# Designing a minibinder against LINE-1 type transposase domain-containing 1

The target is LINE-1 type transposase domain-containing 1 from Notothenioidei, possibly a single domain of it.

Target sequence: MSQLDARRETVNQFNKRLVAAETLAGDNFERITSTEKTVEILLTQNKSLLDRLDDMENRSRRVNLRIINIPEGSEKGRDPTEFISDLLMGSLGPDVLSKPPELERAHRSLAPRPGPGGRPRPFVICFHRFQEREKVLRWTRQHELKYRDTSLRVYPDVSAITAKKRAAFNKIKQALYQKGVKFRLLFPARLQVSFEDGTFTFETPEDAHAFYNERVMGKE

Starting binder sequence: MLTLDNISLDSNVLRGYETDDGPDPDFTLFLFVEALLKAGIDPADASRLRALGEKAFDSGLPEDLSEAKDFVKEVAKKNPNAAAIIKSVRR

In silico complex, binder last:
Amino acid sequence: MSQLDARRETVNQFNKRLVAAETLAGDNFERITSTEKTVEILLTQNKSLLDRLDDMENRSRRVNLRIINIPEGSEKGRDPTEFISDLLMGSLGPDVLSKPPELERAHRSLAPRPGPGGRPRPFVICFHRFQEREKVLRWTRQHELKYRDTSLRVYPDVSAITAKKRAAFNKIKQALYQKGVKFRLLFPARLQVSFEDGTFTFETPEDAHAFYNERVMGKE
Amino acid sequence: MLTLDNISLDSNVLRGYETDDGPDPDFTLFLFVEALLKAGIDPADASRLRALGEKAFDSGLPEDLSEAKDFVKEVAKKNPNAAAIIKSVRR
Repeated sequence: MSQLDARRETVNQFNKRLVAAETLAGDNFERITSTEKTVEILLTQNKSLLDRLDDMENRSRRVNLRIINIPEGSEKGRDPTEFISDLLMGSLGPDVLSKPPELERAHRSLAPRPGPGGRPRPFVICFHRFQEREKVLRWTRQHELKYRDTSLRVYPDVSAITAKKRAAFNKIKQALYQKGVKFRLLFPARLQVSFEDGTFTFETPEDAHAFYNERVMGKE
Repeated sequence: MLTLDNISLDSNVLRGYETDDGPDPDFTLFLFVEALLKAGIDPADASRLRALGEKAFDSGLPEDLSEAKDFVKEVAKKNPNAAAIIKSVRR
């Protein structure tokens, strides 16, 4: 009789512990679900804030260019702004620029000076006039800009994030080219694709690749 | 922009593959190599030309440009159709 009562009490204790464990699991599930929802909201807000910050940075750089491969020390003993103004005037010539371009400032990027054989730091060029900045950039898209015997490269001064996003489209651009599909890479980093009667714009390479797989490959 | 001794692609090849600011300098080498592949150059030569072109593009150094230009001339000697595409190769 007492052994049967002891077994009943043991089962009752196990049942109470099981109910408590099930209640805790349900509470934890609700907390996890709520936390996952909060994380989703915060990730969306974080993306929105990063996009706004990137847009503000690119707008502040709108009158700027970057010039790559000017050898370190080329500006030694000179005002860097005057050095770049003269370089641009000498390369583009009077038919494109009637006078040396008006620069607010020109300087090396803030990175540490490279050692011997290292790549030169980019120059950042800030124009007073957006139209002069545009003339220079467009000219360099069709002509070689040189300093002495070194070939220079010129880019818009965009944020590092935007530069990375633009480069990320390179693979899908090659795929679209292979299929004869025309595209245009738009500021800040959007791929516009002209296909059949429509124009489609993609914010990411993944979305462009999905479109390619569904619409371009499916139409072979 | 990369100009292997002012190698200019036909404007029709570049049309529709641009940025807001004109021809895409990071894509022009790809287009050049693809045009040569379509003209029938050896795929191994295309791979080497891309590597040499990228090196010259990244460095801007005259010796790297000369190496890429010399190889373009070799490709042009091997393949008459490629030579026709390389019509702005100056030396």

Every structure and outcome here comes from a prediction, and no binding has been measured.

1. Binder Asp24, in a loop, forms a salt bridge with target Lys173, while helical Leu65 grazes target Glu144 and Ser151. Does D24A+L65I make a better binder? No, it is predicted to be far worse, and no reliable pose emerges. Alanine cannot pair with lysine, a plausible cause, though the branched isoleucine may also disturb its helix. The starting binder remains the working design.

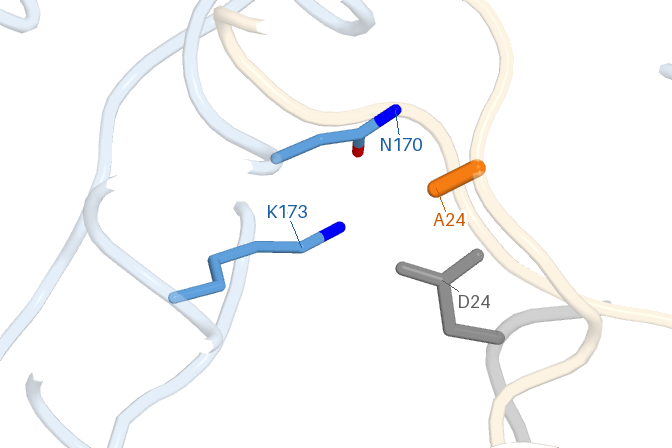
D24A overlaid on the earlier pose near target Asn170 and Lys173, with the old side chain gray, the new one orange and target residues blue. These views use one predicted model apiece and draw its polar contacts as dashes; some don't hold up in repeat predictions, and the text doesn't count them.

2. In the binder's helices, Asp26 packs and hydrogen-bonds against target Tyr155, and the Asp58 backbone bonds to target Asn69 and Arg119. What follows for target engagement from D26Y+D58G? Probably weaker engagement, with the placement left uncertain. Tyrosine may be too bulky to replace aspartate, or glycine may loosen the helix. Neither change is kept.

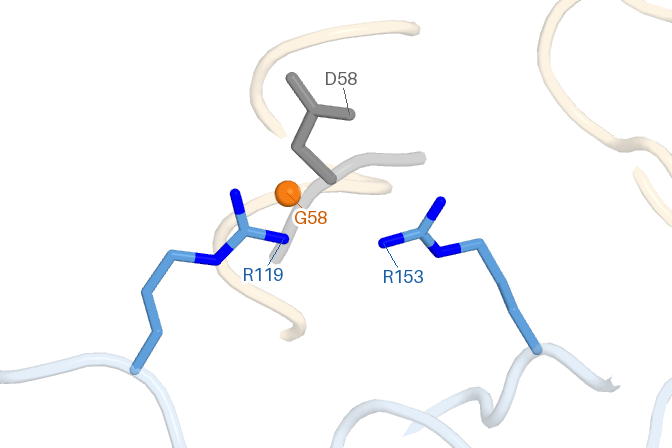
D58G overlaid on the earlier pose, with target Arg119 and Arg153.

3. Binder Asp24 pairs with target Lys173, and helical Phe57 meets target Arg153 through packing and a backbone hydrogen bond. What does D24S+F57I do to affinity? It reduces predicted affinity, leaving no trustworthy pose. Serine lacks the charge and isoleucine the flat ring that suits arginine, so either could be responsible. The mutant is dropped.

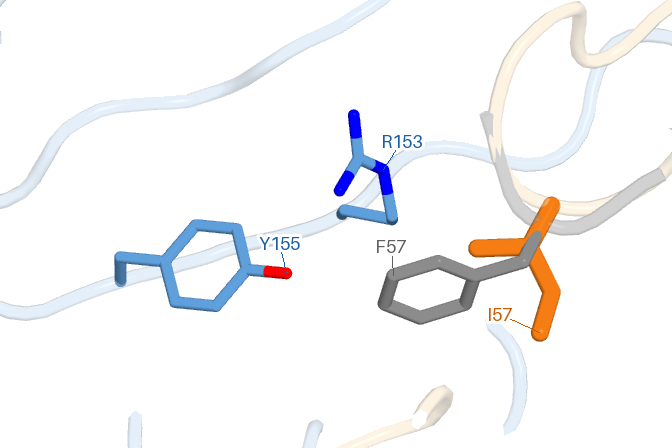
F57I overlaid on the earlier pose, with target Arg153 and Tyr155.

4. Binder Glu18, in a strand, bonds backbone to backbone with target Leu185; helical Ser66 has no lasting target contact. What affinity change is expected for E18R+S66A? An increase. Arg18 bonds to the backbones of both target Phe183 and Leu185 and packs on Arg184 despite their like charges. Ala66 stays clear, while binder Asp58 gains a salt bridge to target Arg119. Better strand pairing or alanine's preference for helices could explain the gain. This becomes the working design.

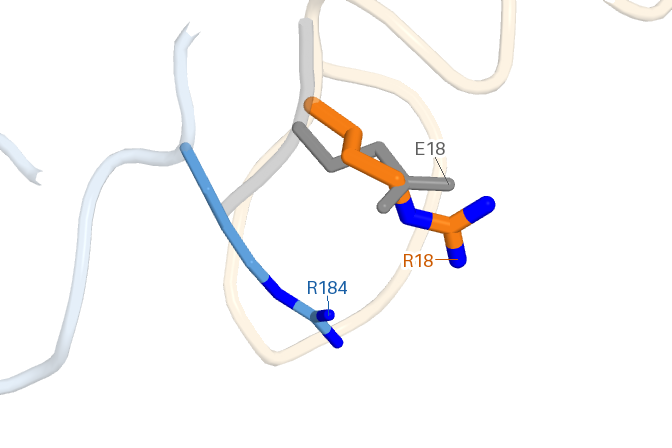
E18R beside target Arg184.

5. Binder Phe30, in a helix, rests on target Gln174 and Tyr177, and the loop residue Gly60 bonds to the backbone of target Ser151. Is F30Q+G60S a better binder? No, the prediction is much worse and offers no dependable pose. Glutamine may fit the target helix less well than the phenyl ring, and serine may restrict a turn that glycine allows. Both are discarded.

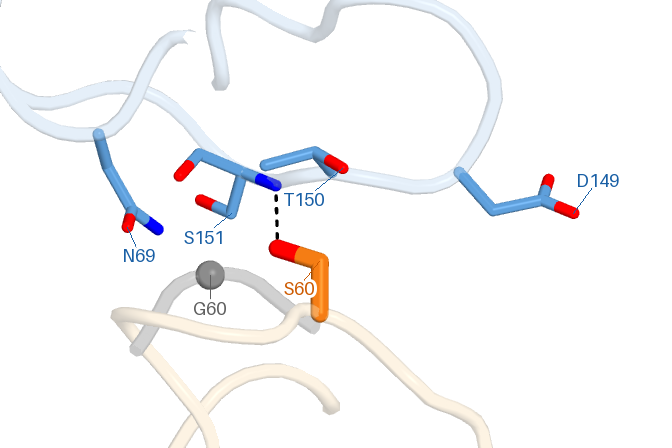
G60S with target Asn69, Asp149, Thr150 and Ser151.

6. Binder Asp24 holds target Lys173 by charge, and Asp26 hydrogen-bonds to target Tyr155. How should D24S+D26E affect engagement? It is probably far weaker, and the binder finds no settled position. Glutamate retains the charge at 26 with a longer reach, whereas serine removes it at 24. Repeated losses implicate Asp24, though it is never changed alone. The working design stands.

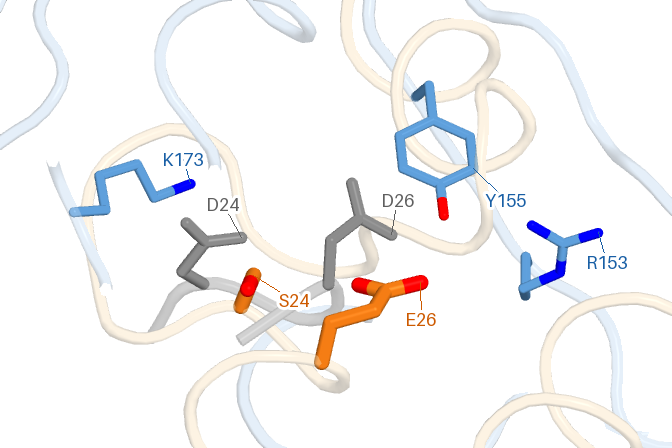
D24S+D26E overlaid on the earlier pose, with target Arg153, Tyr155 and Lys173.

7. Binder Tyr17, in the strand, lies against target Tyr177, Val181, Lys182 and Phe183. Phe57 contacts target Arg153, and the loop residue Ala83 has no regular partner. What does Y17F+F57A+A83N do to affinity? It sharply reduces predicted affinity. The binder adopts another pose, with Phe17 and Asn83 unengaged and Ala57 brushing target Ala163, Lys164 and Ala167. Losing the hydroxyl at 17 or the ring at 57 may undermine the original placement. The mutant is set aside.

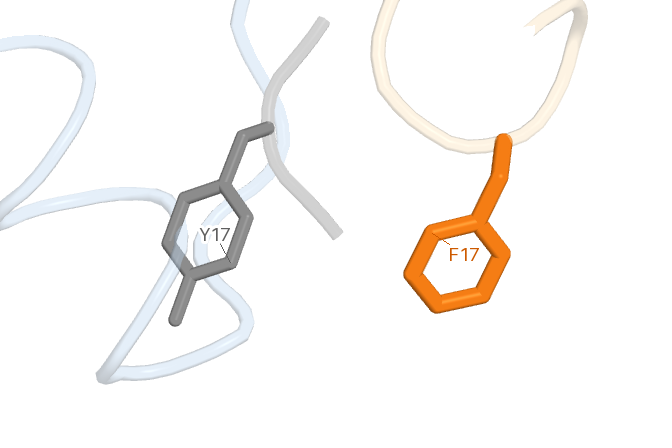
Y17F with the old binder overlaid on the new pose and no target residue near enough to draw.

8. Along one binder helix, Phe30 packs on target Gln174 and Tyr177, and Lys38 just reaches Tyr177. What is the expected affinity change for F30R+K38I? A large decrease, with no convincing pose. Arginine puts a flexible, positive side chain near target Lys173 in place of a ring, which seems likelier to matter than the marginal contact at 38. Neither is retained.

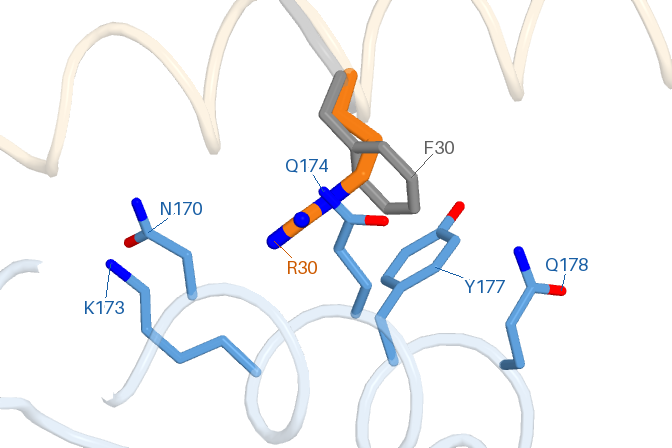
F30R overlaid on the earlier pose, with target Lys173, Gln174 and Tyr177 among its neighbours.

9. Three helical binder residues change: Gly16 bonds to the backbone of target Phe183, Phe30 packs on Gln174 and Tyr177, and Phe57 on Arg153. Does G16Y+F30N+F57D improve the binder? No, it is predicted to be much worse. Tyr16 keeps the backbone bond and adds packing on target Lys182, and Asp57 bonds to Asn170. But the pose shifts, Asn30 only skims target Asn170 and Gln174, and binder Glu34 loses Tyr177 and Gln178. Removing both phenylalanines probably outweighs the additions, and the mutant is dropped.

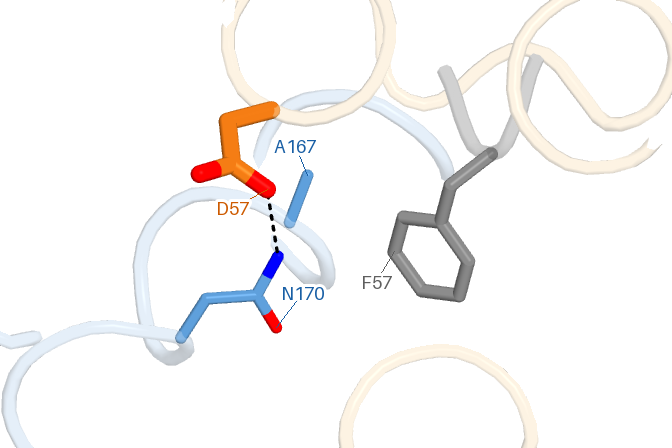
F57D near target Ala167 and Asn170, with the old binder overlaid on the new pose.

10. Binder Thr19, in the strand, lightly touches target Arg166, Arg184 and Leu185, while Pro25 opens a helix and packs on target Arg141. What happens to engagement with T19M+P25F? It probably becomes far weaker; the pose is unresolved. Larger side chains may crowd the interface, and losing proline may unsettle the start of the helix. The working design is unchanged.

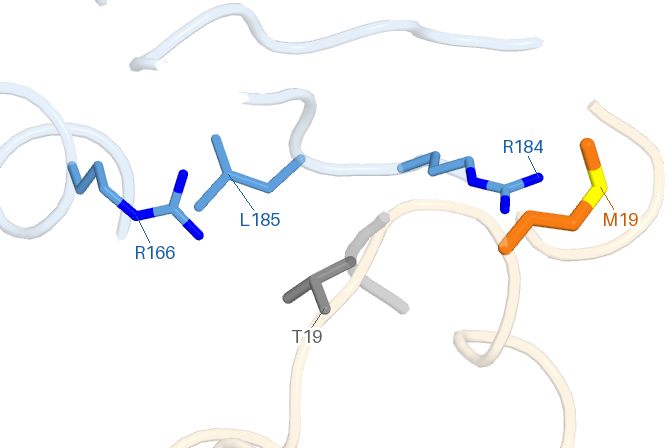
T19M overlaid on the earlier pose, with target Arg166, Arg184 and Leu185.

11. Binder Pro25 sits against target Arg141. Asp58 packs and forms a salt bridge with target Arg119, and its backbone bonds to Asn69. What does P25V+D58K do to affinity? It greatly reduces the predicted affinity, and no credible pose remains. Lysine would turn attraction to Arg119 into repulsion, while valine gives up proline's rigidity. Both changes are discarded.

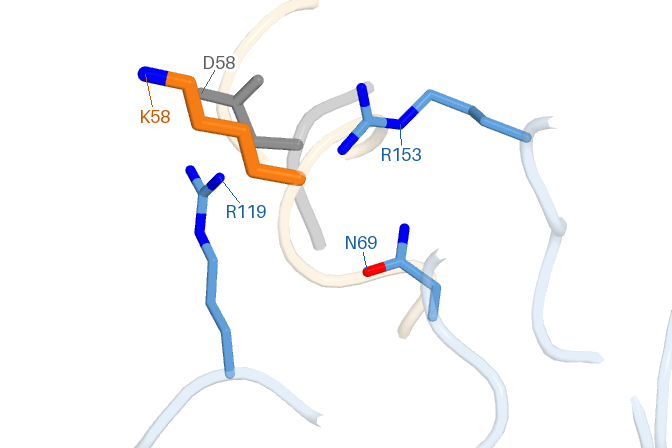
D58K overlaid on the earlier pose, with target Asn69, Arg119 and Arg153.

12. Binder Asp21, in a loop, packs on target Leu137 near the similarly charged Glu134. Helical Glu34 packs on target Tyr177 and bonds to Gln178. What affinity change is expected for D21N+E34D? A decrease. Asn21 keeps the packing without the repulsion, and Asp34 bonds to both Tyr177 and Gln178, so the local contacts do not explain it. Binder Asp58's lost salt bridge to target Arg119 may contribute. The mutant is not kept.

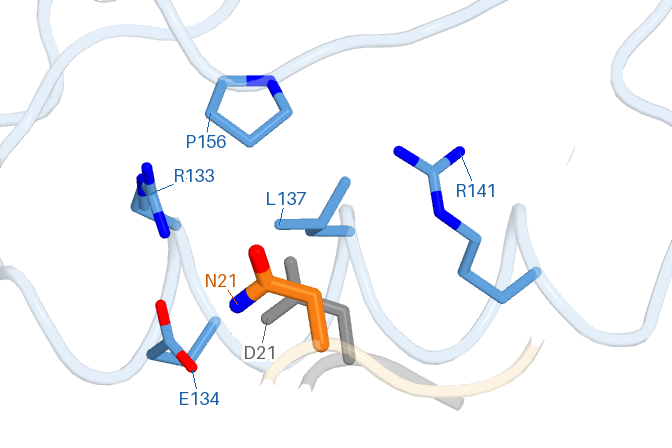
D21N with target Arg133, Glu134, Leu137, Arg141 and Pro156.

13. Binder Thr19 grazes target Arg166, Arg184 and Leu185, Phe30 packs on Gln174 and Tyr177, and Gly60 bonds to the Ser151 backbone. Does T19W+F30W+G60L make a better binder? No, a far worse one in the prediction, without a reliable pose. All three changes add bulk, so crowding is plausible. An aromatic ring at 30 is not enough to rescue this combination, which is dropped.

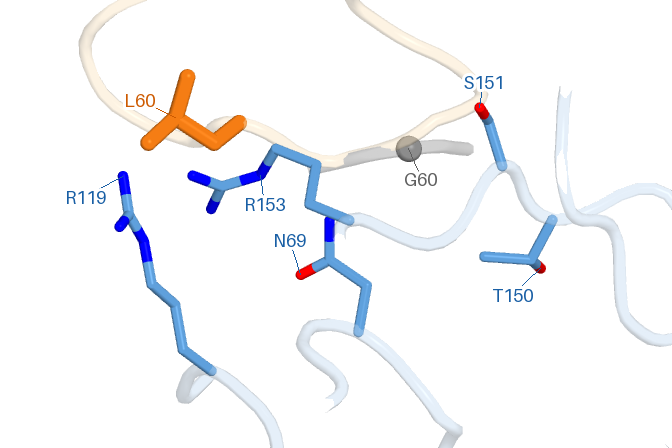
G60L overlaid on the earlier pose, with target Asn69, Arg119, Thr150, Ser151 and Arg153.

14. Binder Arg15, Phe32 and Glu74 are all helical, and none consistently touches the target. What follows for engagement from R15A+F32Y+E74K? Probably stronger engagement. The new residues also stay clear, but the pose shifts. Binder Asp24 now packs on target Phe183, Pro62 on Arg66, and the Phe57 backbone bonds to Asn170; Pro25 leaves Arg141 and Asp26 leaves Tyr155. The effect seems indirect and cannot be assigned to one change. This becomes the working design.

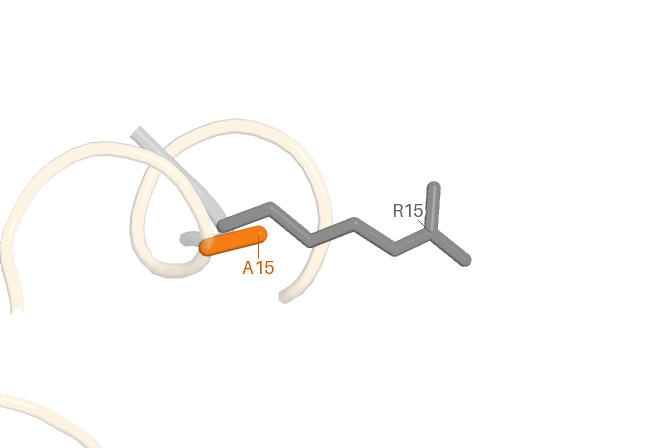
R15A, with no target residue near enough to draw.

15. In the binder's helices, Arg48 has no stable target contact and Lys69 now packs on target Arg153. What does R48K+K69A do to affinity? It raises predicted affinity. Lys48 remains uninvolved, and Ala69 keeps the packing, perhaps benefiting from having no positive charge beside the arginine. Binder Met1 and Pro25 also gain packing on target Arg141, and Tyr17 on Val181. Both changes carry forward.

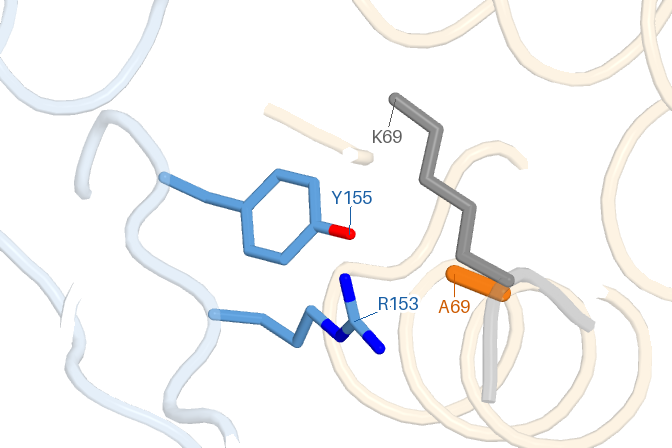
K69A with target Arg153 and Tyr155.

16. The binder's loop residue Asp20 packs on target Leu186 and hydrogen-bonds with Arg138 and the backbones of Leu185 and Phe187. Helical Ala66 now packs on target Ile68 and Arg153. What is the expected affinity change for D20F+A66G? A decrease. Phe20 keeps the Leu185 bond and packs on Phe187 but loses the other contacts, and Gly66 only brushes its neighbours. The missing carboxylate and methyl group could each matter, so both residues revert.

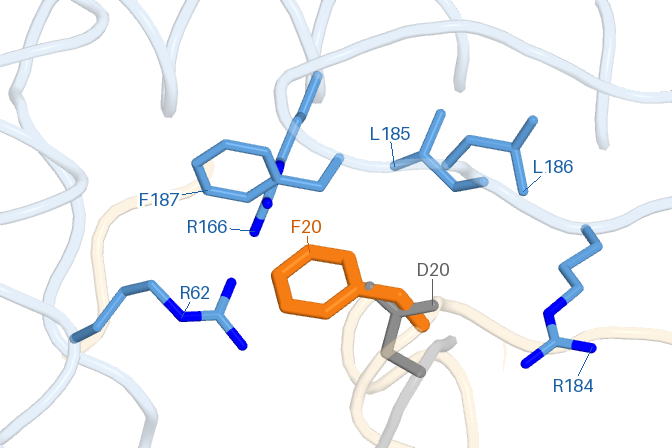
D20F with target Arg62, Arg166 and Arg184 through Phe187.

17. Binder Gly16 bonds to the backbone of target Phe183, and the Phe57 backbone bonds to target Asn170; both binder residues are helical. Is G16F+F57Y a better binder? Yes, according to the prediction. Both bonds survive, and Phe16 adds packing on target Lys182, whose long carbon chain suits a ring. Tyr16 made the same contact in mutant 9, suggesting that the companion changes caused that loss. Tyr57 adds no contact but may contribute. This becomes the working design.

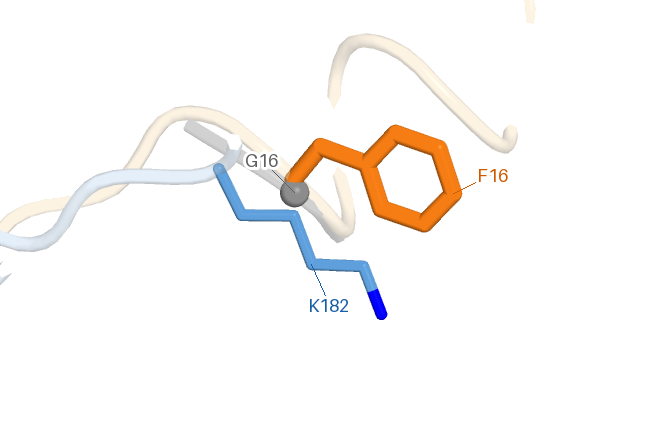
G16F beside target Lys182.

18. Binder Pro23, in a loop, packs on target Arg141, and helical Ser59 skims Ala163, Lys164 and Ala167. The binder's terminal Arg91 packs on target Gly180 and Val181 and bonds to the Lys179 backbone. How should P23A+S59G+R91Q affect engagement? It is probably weaker. Ala23 hardly reaches Arg141, Gly59 remains marginal, and Gln91 disengages; binder Asp24 also loses its packing on target Phe183. Smaller side chains seem to give up useful contacts, and the mutant is dropped.

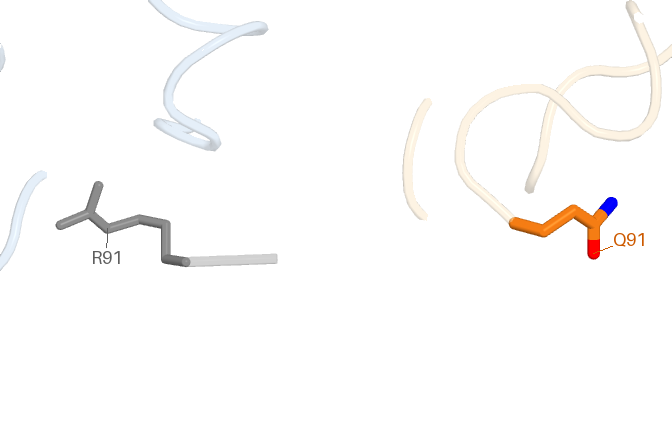
R91Q with the old binder overlaid on the new pose and no target residue near enough to draw.

The best design is mutant 17, carrying R15A+G16F+E18R+F32Y+R48K+F57Y+S66A+K69A+E74K. It is predicted to bind far better than the starting design, with a confidently modelled interface.

Final binder sequence: MLTLDNISLDSNVLAFYRTDDGPDPDFTLFLYVEALLKAGIDPADASKLRALGEKAYDSGLPEDLAEAADFVKKVAKKNPNAAAIIKSVRR

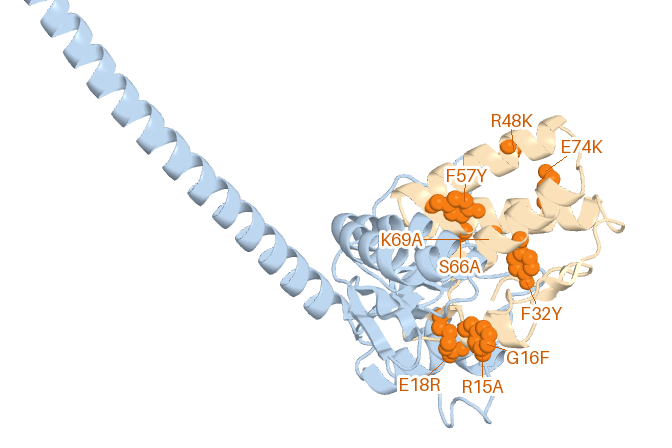
The final complex, with the target pale blue, the binder pale orange and the side chains that differ from the start as orange spheres.

What does this target want from a binder? The predictions favor backbone pairing with target Phe183 and Leu185 through binder positions 16, 18 and 20. Around that pairing they favor phenylalanine at 16 against target Lys182, tyrosine at 17 against Tyr177 and Phe183, arginine at 18, and aspartate at 20 bonding to the Phe187 backbone. Binder Phe27, Phe30 and Leu31 supply hydrophobic packing along the target helix bearing Gln174 and Tyr177. Prolines at 23 and 25 rest on target Arg141, and Arg91 reaches the Lys179 backbone.

The predictions also favor acids opposite the target's basic residues: binder Asp24 with Lys173, Asp58 with Lys164 in the final pose, Glu63 with Arg66, and Asp70 with Arg119 and Arg153. Alanines at 66 and 69 fit against target Arg153, and position 57 fares best with an aromatic residue.

They disfavor removing the acids at 24 or 58, replacing Phe30 or Pro25, and enlarging positions 19 or 60. Every mutant combines changes, however, so each single-position preference remains an inference.